# Tuning a nanobody against a DUF1858 protein

The starting design is a 126-residue nanobody modelled against the helices and loops of a DUF1858 domain-containing protein from Bacillota, using all three CDR loops and part of its framework.

Target, possibly one domain of the protein: MDFRSITVKECFDNPKAVAIIKEMAPSIMKYPIKLFNKKTCGEIFDLVVSKKILPEETAKKIEAAINEIL

Starting nanobody: EVQLVESGGGLVQPGGSLRLSCAASGRTFNIFIMAWFRQAPGQEREFVAGINVDDGSTLYADSVRGRFTNSRDNSKNTLYLQMNSLRAEDTAVYYCAAFEEVIDVDKGPGVIELYWGQGTLVTVSS

Backbone model:
């Protein structure tokens, strides 16, 4: 499974993935994640990087970490 | 390419009500989420209420659930926030946000754009 291809719902229903995001990017948890459940995690991570909500290097590290636990 | 203009802010006593409006203009047909955020002095901007336009689902912050109602009119160009039972802690600048699906020339489909309004001030004070 690839982080960029799974849905936001699939990602946030996974407790291990949520733990990684809370640790590495807690600012994301303040957004209305459930409204984006049908979007892919790739789409959302591209958005947050493009808006500078999350540094690109941090986004790459999170993607790699979640890919190891999928 | 999407402009958002908030209105309806003002001064109100605790327990009172206000209705905020957000008028969207420009290329609005690809907006899939509209939402309200707020920012109090010295605080981070926080989510208040949102609607997914495609499936009608709504989400509210715990602090406003049961007191605030987010809705859209039949034109789909205007988002409303009915705020009841207002408290001093609801004092903030309220911002409308819109999320648009776009097809990027280089990246193709699946790009999301985020637009913000200028904000409208709500003050809840005795």
């Amino acid at each position: 499974m690839d982080f960029r291809s799974i849905t936001v719902k699939e990602c946030f229903d996974n407790p291990k993935a949520v733990a990684i995001i809370k640790e590495m990017a807690p600012s994301i948890m303040k957004y209305p994640i459930k409204l984006f459940n049908k979007k892919t995690c790739g789409e959302i991570f591209d958005l947050v990087v493009s808006k500078k909500i999350l540094p690109e290097e941090t986004a790459k590290k999170i993607e790699a970490a979640i890919n190891e636990i999928l | 390419e999407v402009q958002l203009v908030e209105s309806g802010g003002g001064l109100v006593q605790p327990g009172g009500s206000l209705r905020l409006s957000c008028a969207a203009s420009g290329r609005t047909f690809n907006i899939f989420i509209m939402a309200w955020f707020r920012q109090a002095p010295g605080q981070e901007r926080e989510f208040v209420a949102g609607i997914n336009v495609d499936d009608g689902s709504t989400l509210y912050a715990d602090s406003v659930r049961g007191r605030f109602t987010n809705s859209r009119d039949n034109s789909k160009n205007t988002l409303y926030l009915q705020m009841n039972s207002l408290r001093a802690e609801d004092t903030a600048v309220y911002y409308c946000a819109a999320f648009e699906e776009v097809i990027d020339v280089d990246k193709g489909p699946g790009v999301i754009e985020l637009y913000w309004g200028q904000g409208t001030l709500v003050t809840v004070s005795s």

Numbering runs sequentially along each chain, without an antibody scheme. All structures and outcomes here are computed, and none is measured in a laboratory.

The binder's Phe32, Ile33 and Phe99 gather around target Phe36, while its Phe37, Phe47 and Leu59 meet target Pro32. Binder Asn52 hydrogen-bonds to the backbone of target Leu35, and binder Glu44, Glu101 and Glu113 form salt bridges with target Lys30, Lys39 and Lys51, respectively.

Each variant makes its swaps in the reference, the best nanobody so far.

## 1. p.Ile112Val

Would p.Ile112Val in CDR3 make a stronger or weaker binder?

Result: Weaker, by prediction. Binder Ile112 rests against target Lys39 and Leu47, whereas valine keeps only Leu47. One carbon shorter, it probably cannot span both. The starting design remains the reference.

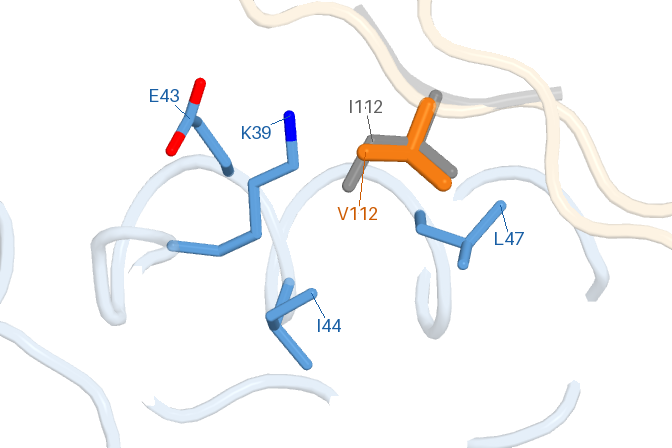
The p.Ile112Val swap, old side chain gray and new orange, with target Lys39, Glu43, Ile44 and Leu47 in blue. Dashes in these pictures mark polar contacts in a single prediction; only those that persist from model to model count as bonds in the text.

## 2. p.Pro109Arg and p.Val111Arg

Do p.Pro109Arg and p.Val111Arg in CDR3 improve affinity?

Result: Yes, predicted affinity improves, and both are carried forward. Neither original residue holds a steady target contact, nor does Arg109, while Arg111 grazes target Glu43. Binder Ile112 gains packing against that glutamate, and binder Leu59 loses target Lys34. Positive charge may suit this acidic spot, though neither swap can be credited alone.

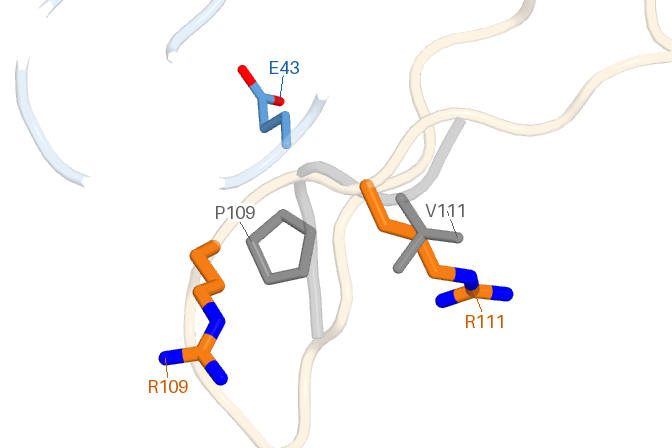
The p.Pro109Arg and p.Val111Arg swaps with target Glu43.

## 3. p.Val53Ile and p.Thr58Gln

Are p.Val53Ile and p.Thr58Gln in CDR2 harmful or helpful to the complex?

Result: Helpful, as modelled, so this becomes the reference. Binder position 53 has no lasting target contact in either form, and position 58 only brushes target Leu35 before and after. The contacts do not explain the gain.

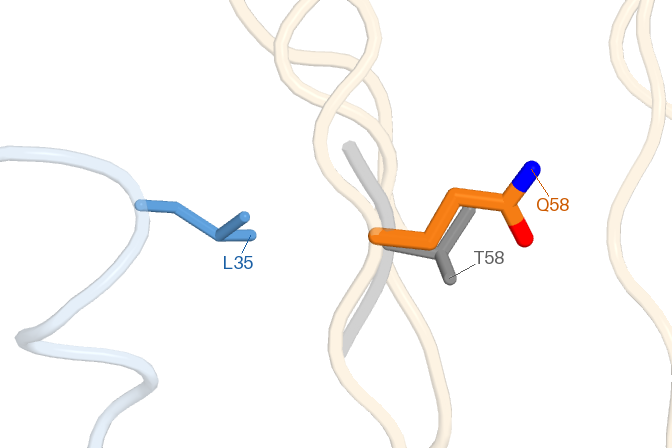
The p.Thr58Gln swap with target Leu35.

## 4. p.Ile33Lys and p.Gly50Arg

You need a binder at least as good as the reference. Does p.Ile33Lys with p.Gly50Arg clear that bar?

Result: No, it is predicted to fall far short. In the reference, CDR1's Ile33 lies against target Leu35 and Phe36, and CDR2's Gly50 skims that leucine. The variant cannot be placed reliably on the target. Two long, charged side chains plausibly suit this greasy patch poorly, but their effects are not separable.

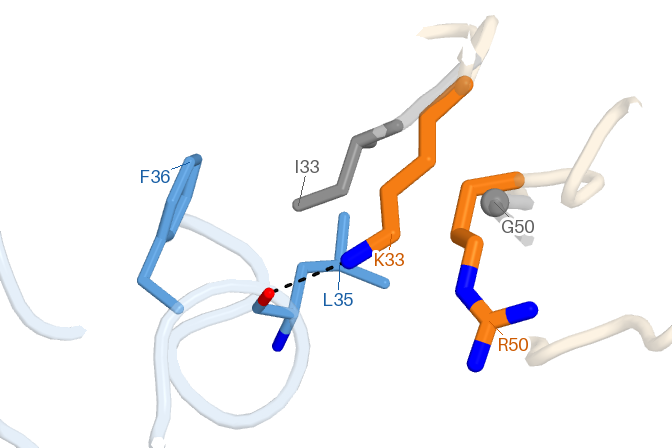
The p.Ile33Lys and p.Gly50Arg swaps with target Leu35 and Phe36.

## 5. p.Gly110Pro

Is p.Gly110Pro in CDR3 worth pursuing?

Result: Yes, it is expected to bind better, and it joins the reference. Glycine hardly reaches target Glu43, while proline sits against it. The ring adds contact surface and restricts the backbone, which may hold the loop in a useful shape.

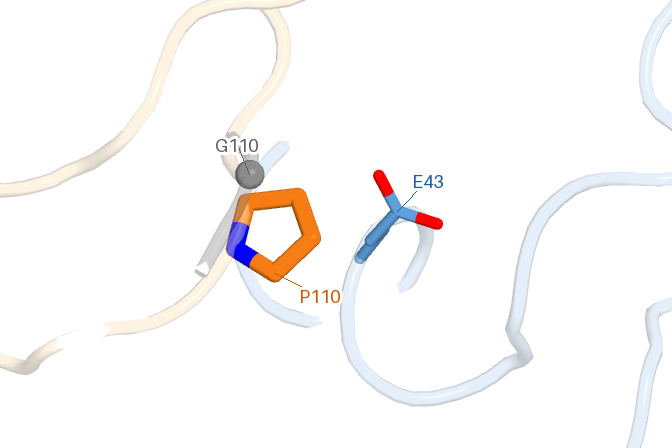
The p.Gly110Pro swap with target Glu43.

## 6. p.Val102Arg and p.Ile112Val

How would you describe the impact of p.Val102Arg and p.Ile112Val, both in CDR3, on binding?

Result: Negative, the prediction suggests, so neither is kept. Binder position 102 makes no steady target contact either way. Binder Ile112 now meets target Phe36, Glu43 and Leu47, and valine again retains only Leu47. That echoes variant 1, although the arginine may also contribute.

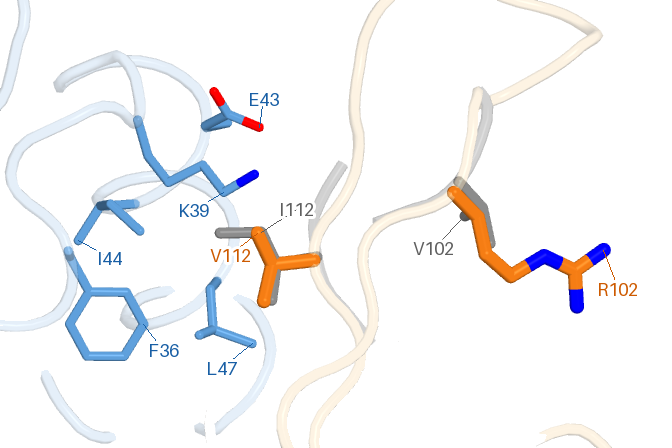
The p.Ile112Val and p.Val102Arg swaps with target Phe36, Lys39, Glu43, Ile44 and Leu47.

## 7. p.Phe32Tyr and p.Ser57Asn

With p.Phe32Tyr in CDR1 and p.Ser57Asn in CDR2, would you call the binder stronger or weaker?

Result: Weaker, as computed, and the reference stands. Tyrosine preserves phenylalanine's packing against target Phe36 and Lys39. Asparagine keeps serine's faint contact with target Leu35 and adds another with Lys34. The extra polar groups may be costly to shield from water, but the contacts show no clear cause.

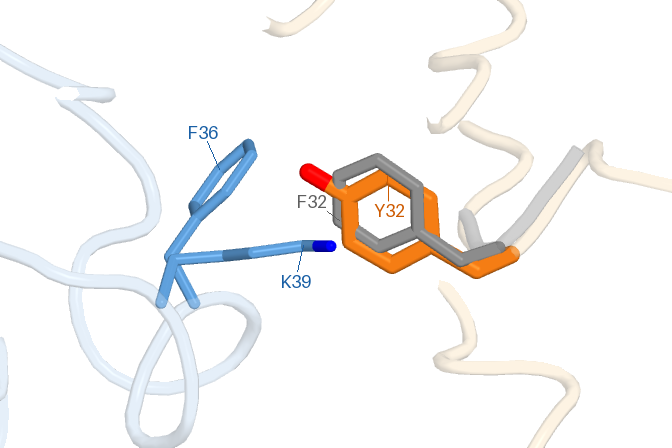
The p.Phe32Tyr swap with target Phe36 and Lys39.

## 8. p.Ser57Lys

Can you tell whether p.Ser57Lys improves affinity?

Result: Predicted affinity is about steady, so serine stays. Where serine just brushes target Leu35, the longer lysine lies against target Lys34 and Leu35. Extra contact does not automatically make a better design.

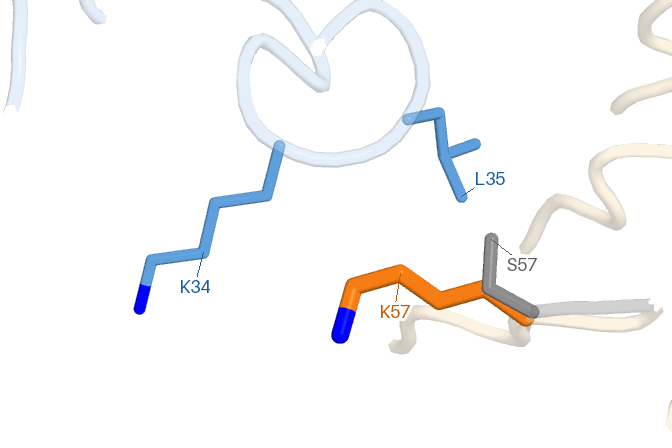
The p.Ser57Lys swap with target Lys34 and Leu35.

## 9. p.Asp55Tyr and p.Leu59Phe

Do p.Asp55Tyr and p.Leu59Phe in CDR2 harm or help the complex?

Result: They harm it in the prediction and are dropped. Tyrosine settles against target Lys38, which aspartate scarcely reaches. However, binder Leu59 covers target Pro32 and Leu35, and phenylalanine keeps only Leu35. A flat ring may fit there less well than a branched chain, though the pairing leaves this uncertain.

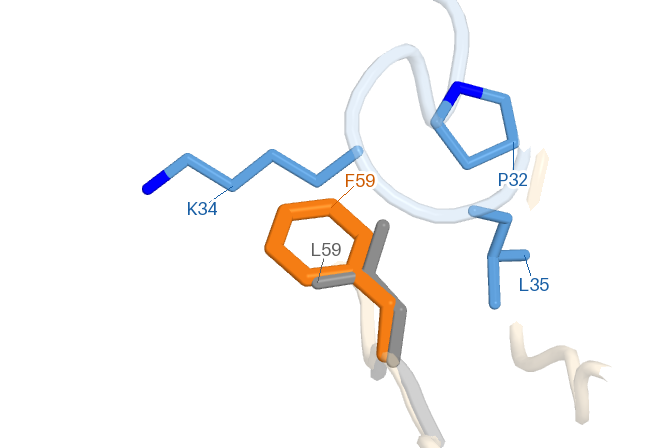
The p.Leu59Phe swap with target Pro32, Lys34 and Leu35.

## 10. p.Asp55Leu and p.Ser57Asp

Is a variant with p.Asp55Leu and p.Ser57Asp at least as good as the reference?

Result: Yes, it roughly matches it in predicted binding, without replacing it. Leucine turns a glancing contact with target Lys38 into packing, while the new aspartate, like serine, only skims target Leu35. Both binder positions may be tolerant, or their effects may cancel.

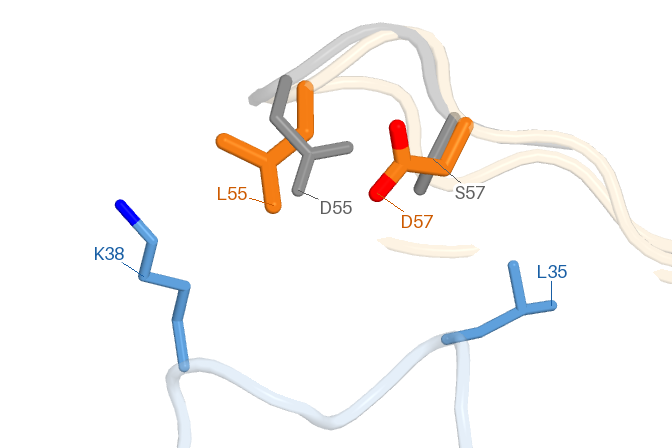
The p.Asp55Leu and p.Ser57Asp swaps with target Leu35 and Lys38.

## 11. p.Ile33Val and p.Glu100Gln

Is p.Ile33Val with p.Glu100Gln worth pursuing for binding?

Result: Yes, modelled binding improves, giving a new reference. Valine retains isoleucine's hydrophobic contacts with target Leu35 and Phe36. Position 100 in CDR3 loses its negative charge but has no steady target partner before or after. The contacts do not reveal which swap helps.

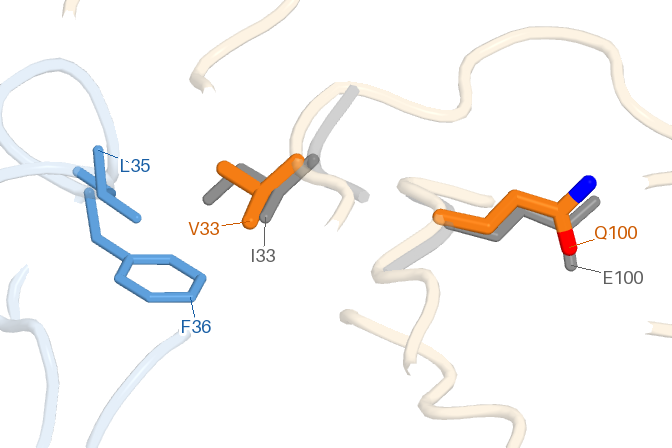
The p.Ile33Val and p.Glu100Gln swaps with target Leu35 and Phe36.

## 12. p.Gly50Leu and p.Pro110Gly

What impact do p.Gly50Leu and p.Pro110Gly have on binding?

Result: Strongly negative, by prediction, and both are discarded. No dependable arrangement of the complex emerges. Leucine adds bulk where glycine grazes target Leu35, while the other swap removes the helpful proline that rests on target Glu43. Crowding and a looser loop could both contribute.

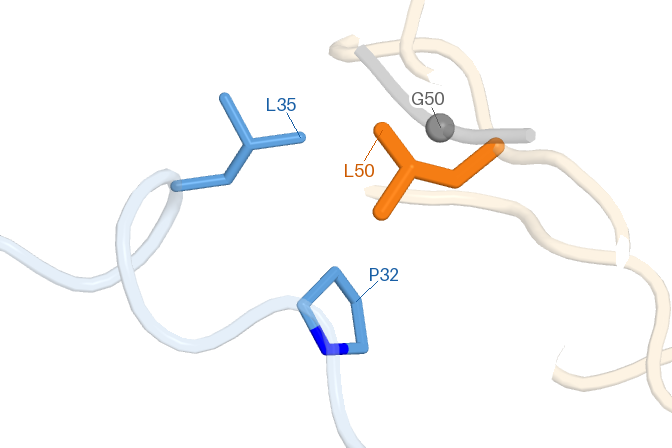
The p.Gly50Leu swap with target Pro32 and Leu35.

## 13. p.Gly50Val and p.Ile51Leu

Would p.Gly50Val and p.Ile51Leu in CDR2 give a stronger or weaker binder?

Result: Far weaker, as modelled, so the reference holds. Binder position 51 touches target Leu35 lightly in both forms. Valine goes beyond glycine's slight contact to press on target Pro32 and Leu35, but binder Val33 and Phe47 lose their packing against that leucine. The added bulk seems to displace its neighbours' contacts.

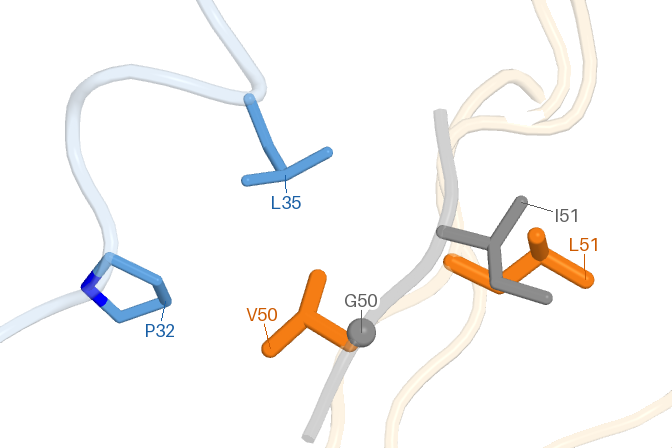
The p.Gly50Val and p.Ile51Leu swaps with target Pro32 and Leu35.

## 14. p.Glu101Gln

Does p.Glu101Gln in CDR3 improve affinity for the target?

Result: No, computed affinity is about the same, and glutamate stays. It packs against target Lys39 and forms a salt bridge with it, but also lies near the target's negative Glu43. Neutral glutamine hydrogen-bonds to both. Lost attraction and relieved repulsion may roughly balance.

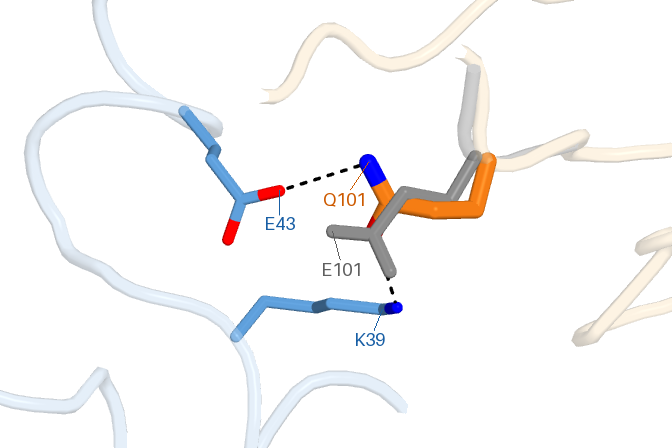
The p.Glu101Gln swap with target Lys39 and Glu43.

## 15. p.Gly50Ser

Is p.Gly50Ser harmful or helpful to the complex?

Result: Very harmful, by prediction, so glycine is retained. Serine adds only a faint contact with target Pro32 to glycine's with Leu35. Yet binder Val33, Phe37 and Phe47 lose their packing against target Phe36, Tyr31 and Leu35, respectively. This lone swap suggests that even a small side chain here unsettles the surrounding interface.

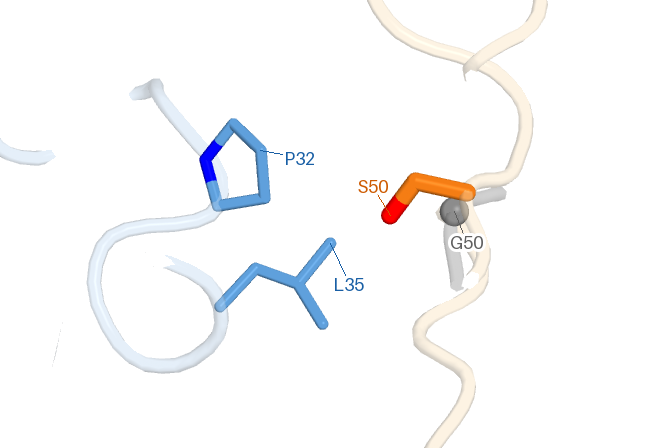
The p.Gly50Ser swap with target Pro32 and Leu35.

## 16. p.Ile51Val and p.Asp55Gly

Does p.Ile51Val with p.Asp55Gly meet the bar set by the reference?

Result: No, predicted binding falls far below it, and neither is kept. The original residues only graze target Leu35 and Lys38, respectively, yet the variant finds no convincing position on the target. Such light contacts do not explain this. A smaller side chain and a flexible glycine might together loosen CDR2.

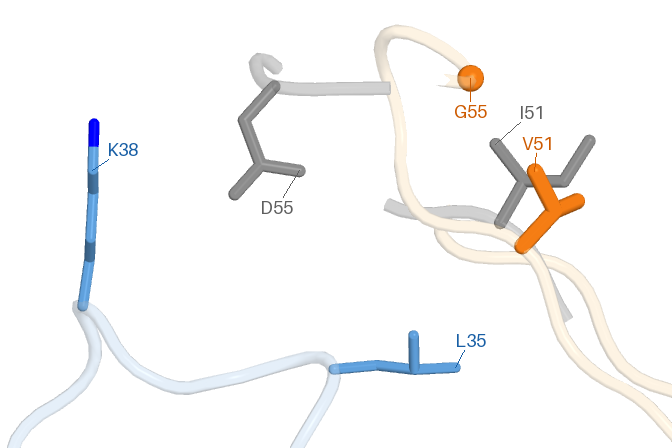
The p.Ile51Val and p.Asp55Gly swaps with target Leu35 and Lys38.

## What this target wants from a binder

The best design is variant 11, predicted to bind far better than the start, with a confidently modelled interface. It carries p.Ile33Val, p.Val53Ile, p.Thr58Gln, p.Glu100Gln, p.Pro109Arg, p.Gly110Pro and p.Val111Arg.

Final nanobody: EVQLVESGGGLVQPGGSLRLSCAASGRTFNIFVMAWFRQAPGQEREFVAGINIDDGSQLYADSVRGRFTNSRDNSKNTLYLQMNSLRAEDTAVYYCAAFQEVIDVDKGRPRIELYWGQGTLVTVSS

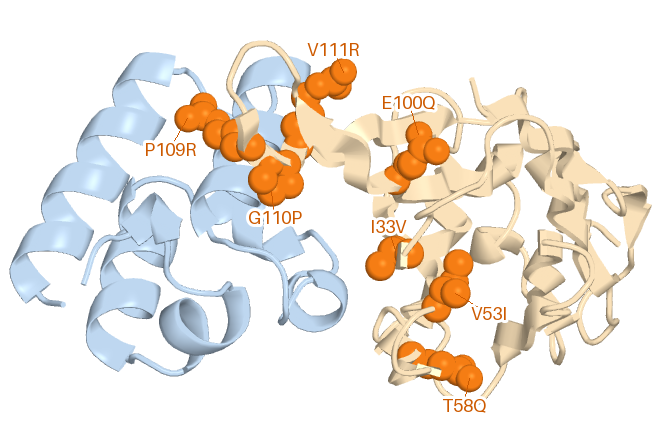
The final complex, target pale blue and binder pale orange, with side chains that differ from the start as orange spheres.

The predictions favor hydrophobic cover for target Tyr31, Pro32, Leu35, Phe36 and Leu47. The binder supplies it through aromatic Phe32, Phe37, Phe47 and Phe99 and branched Val33, Leu59 and Ile112, with Gly50 apparently leaving room. In CDR3, Pro110 rests on target Glu43 and Leu114 on target Lys51.

Around this patch, the favored design keeps binder Asn52's hydrogen bond to the target backbone. Binder Glu44, Glu101 and Arg109 pair with target Lys30, Lys39 and Asp46, respectively, although that arginine also approaches the target's like-charged Arg4. Glutamine serves about equally at binder position 101, as does lysine at 57.

Above all, the predictions favor keeping binder Gly50, since every variant replacing it fares far worse. They also argue against shortening binder Ile112. Paired swaps give less certain warnings against lysine at binder position 33, tyrosine at 32, phenylalanine at 59, and trimming 51 and 55 together.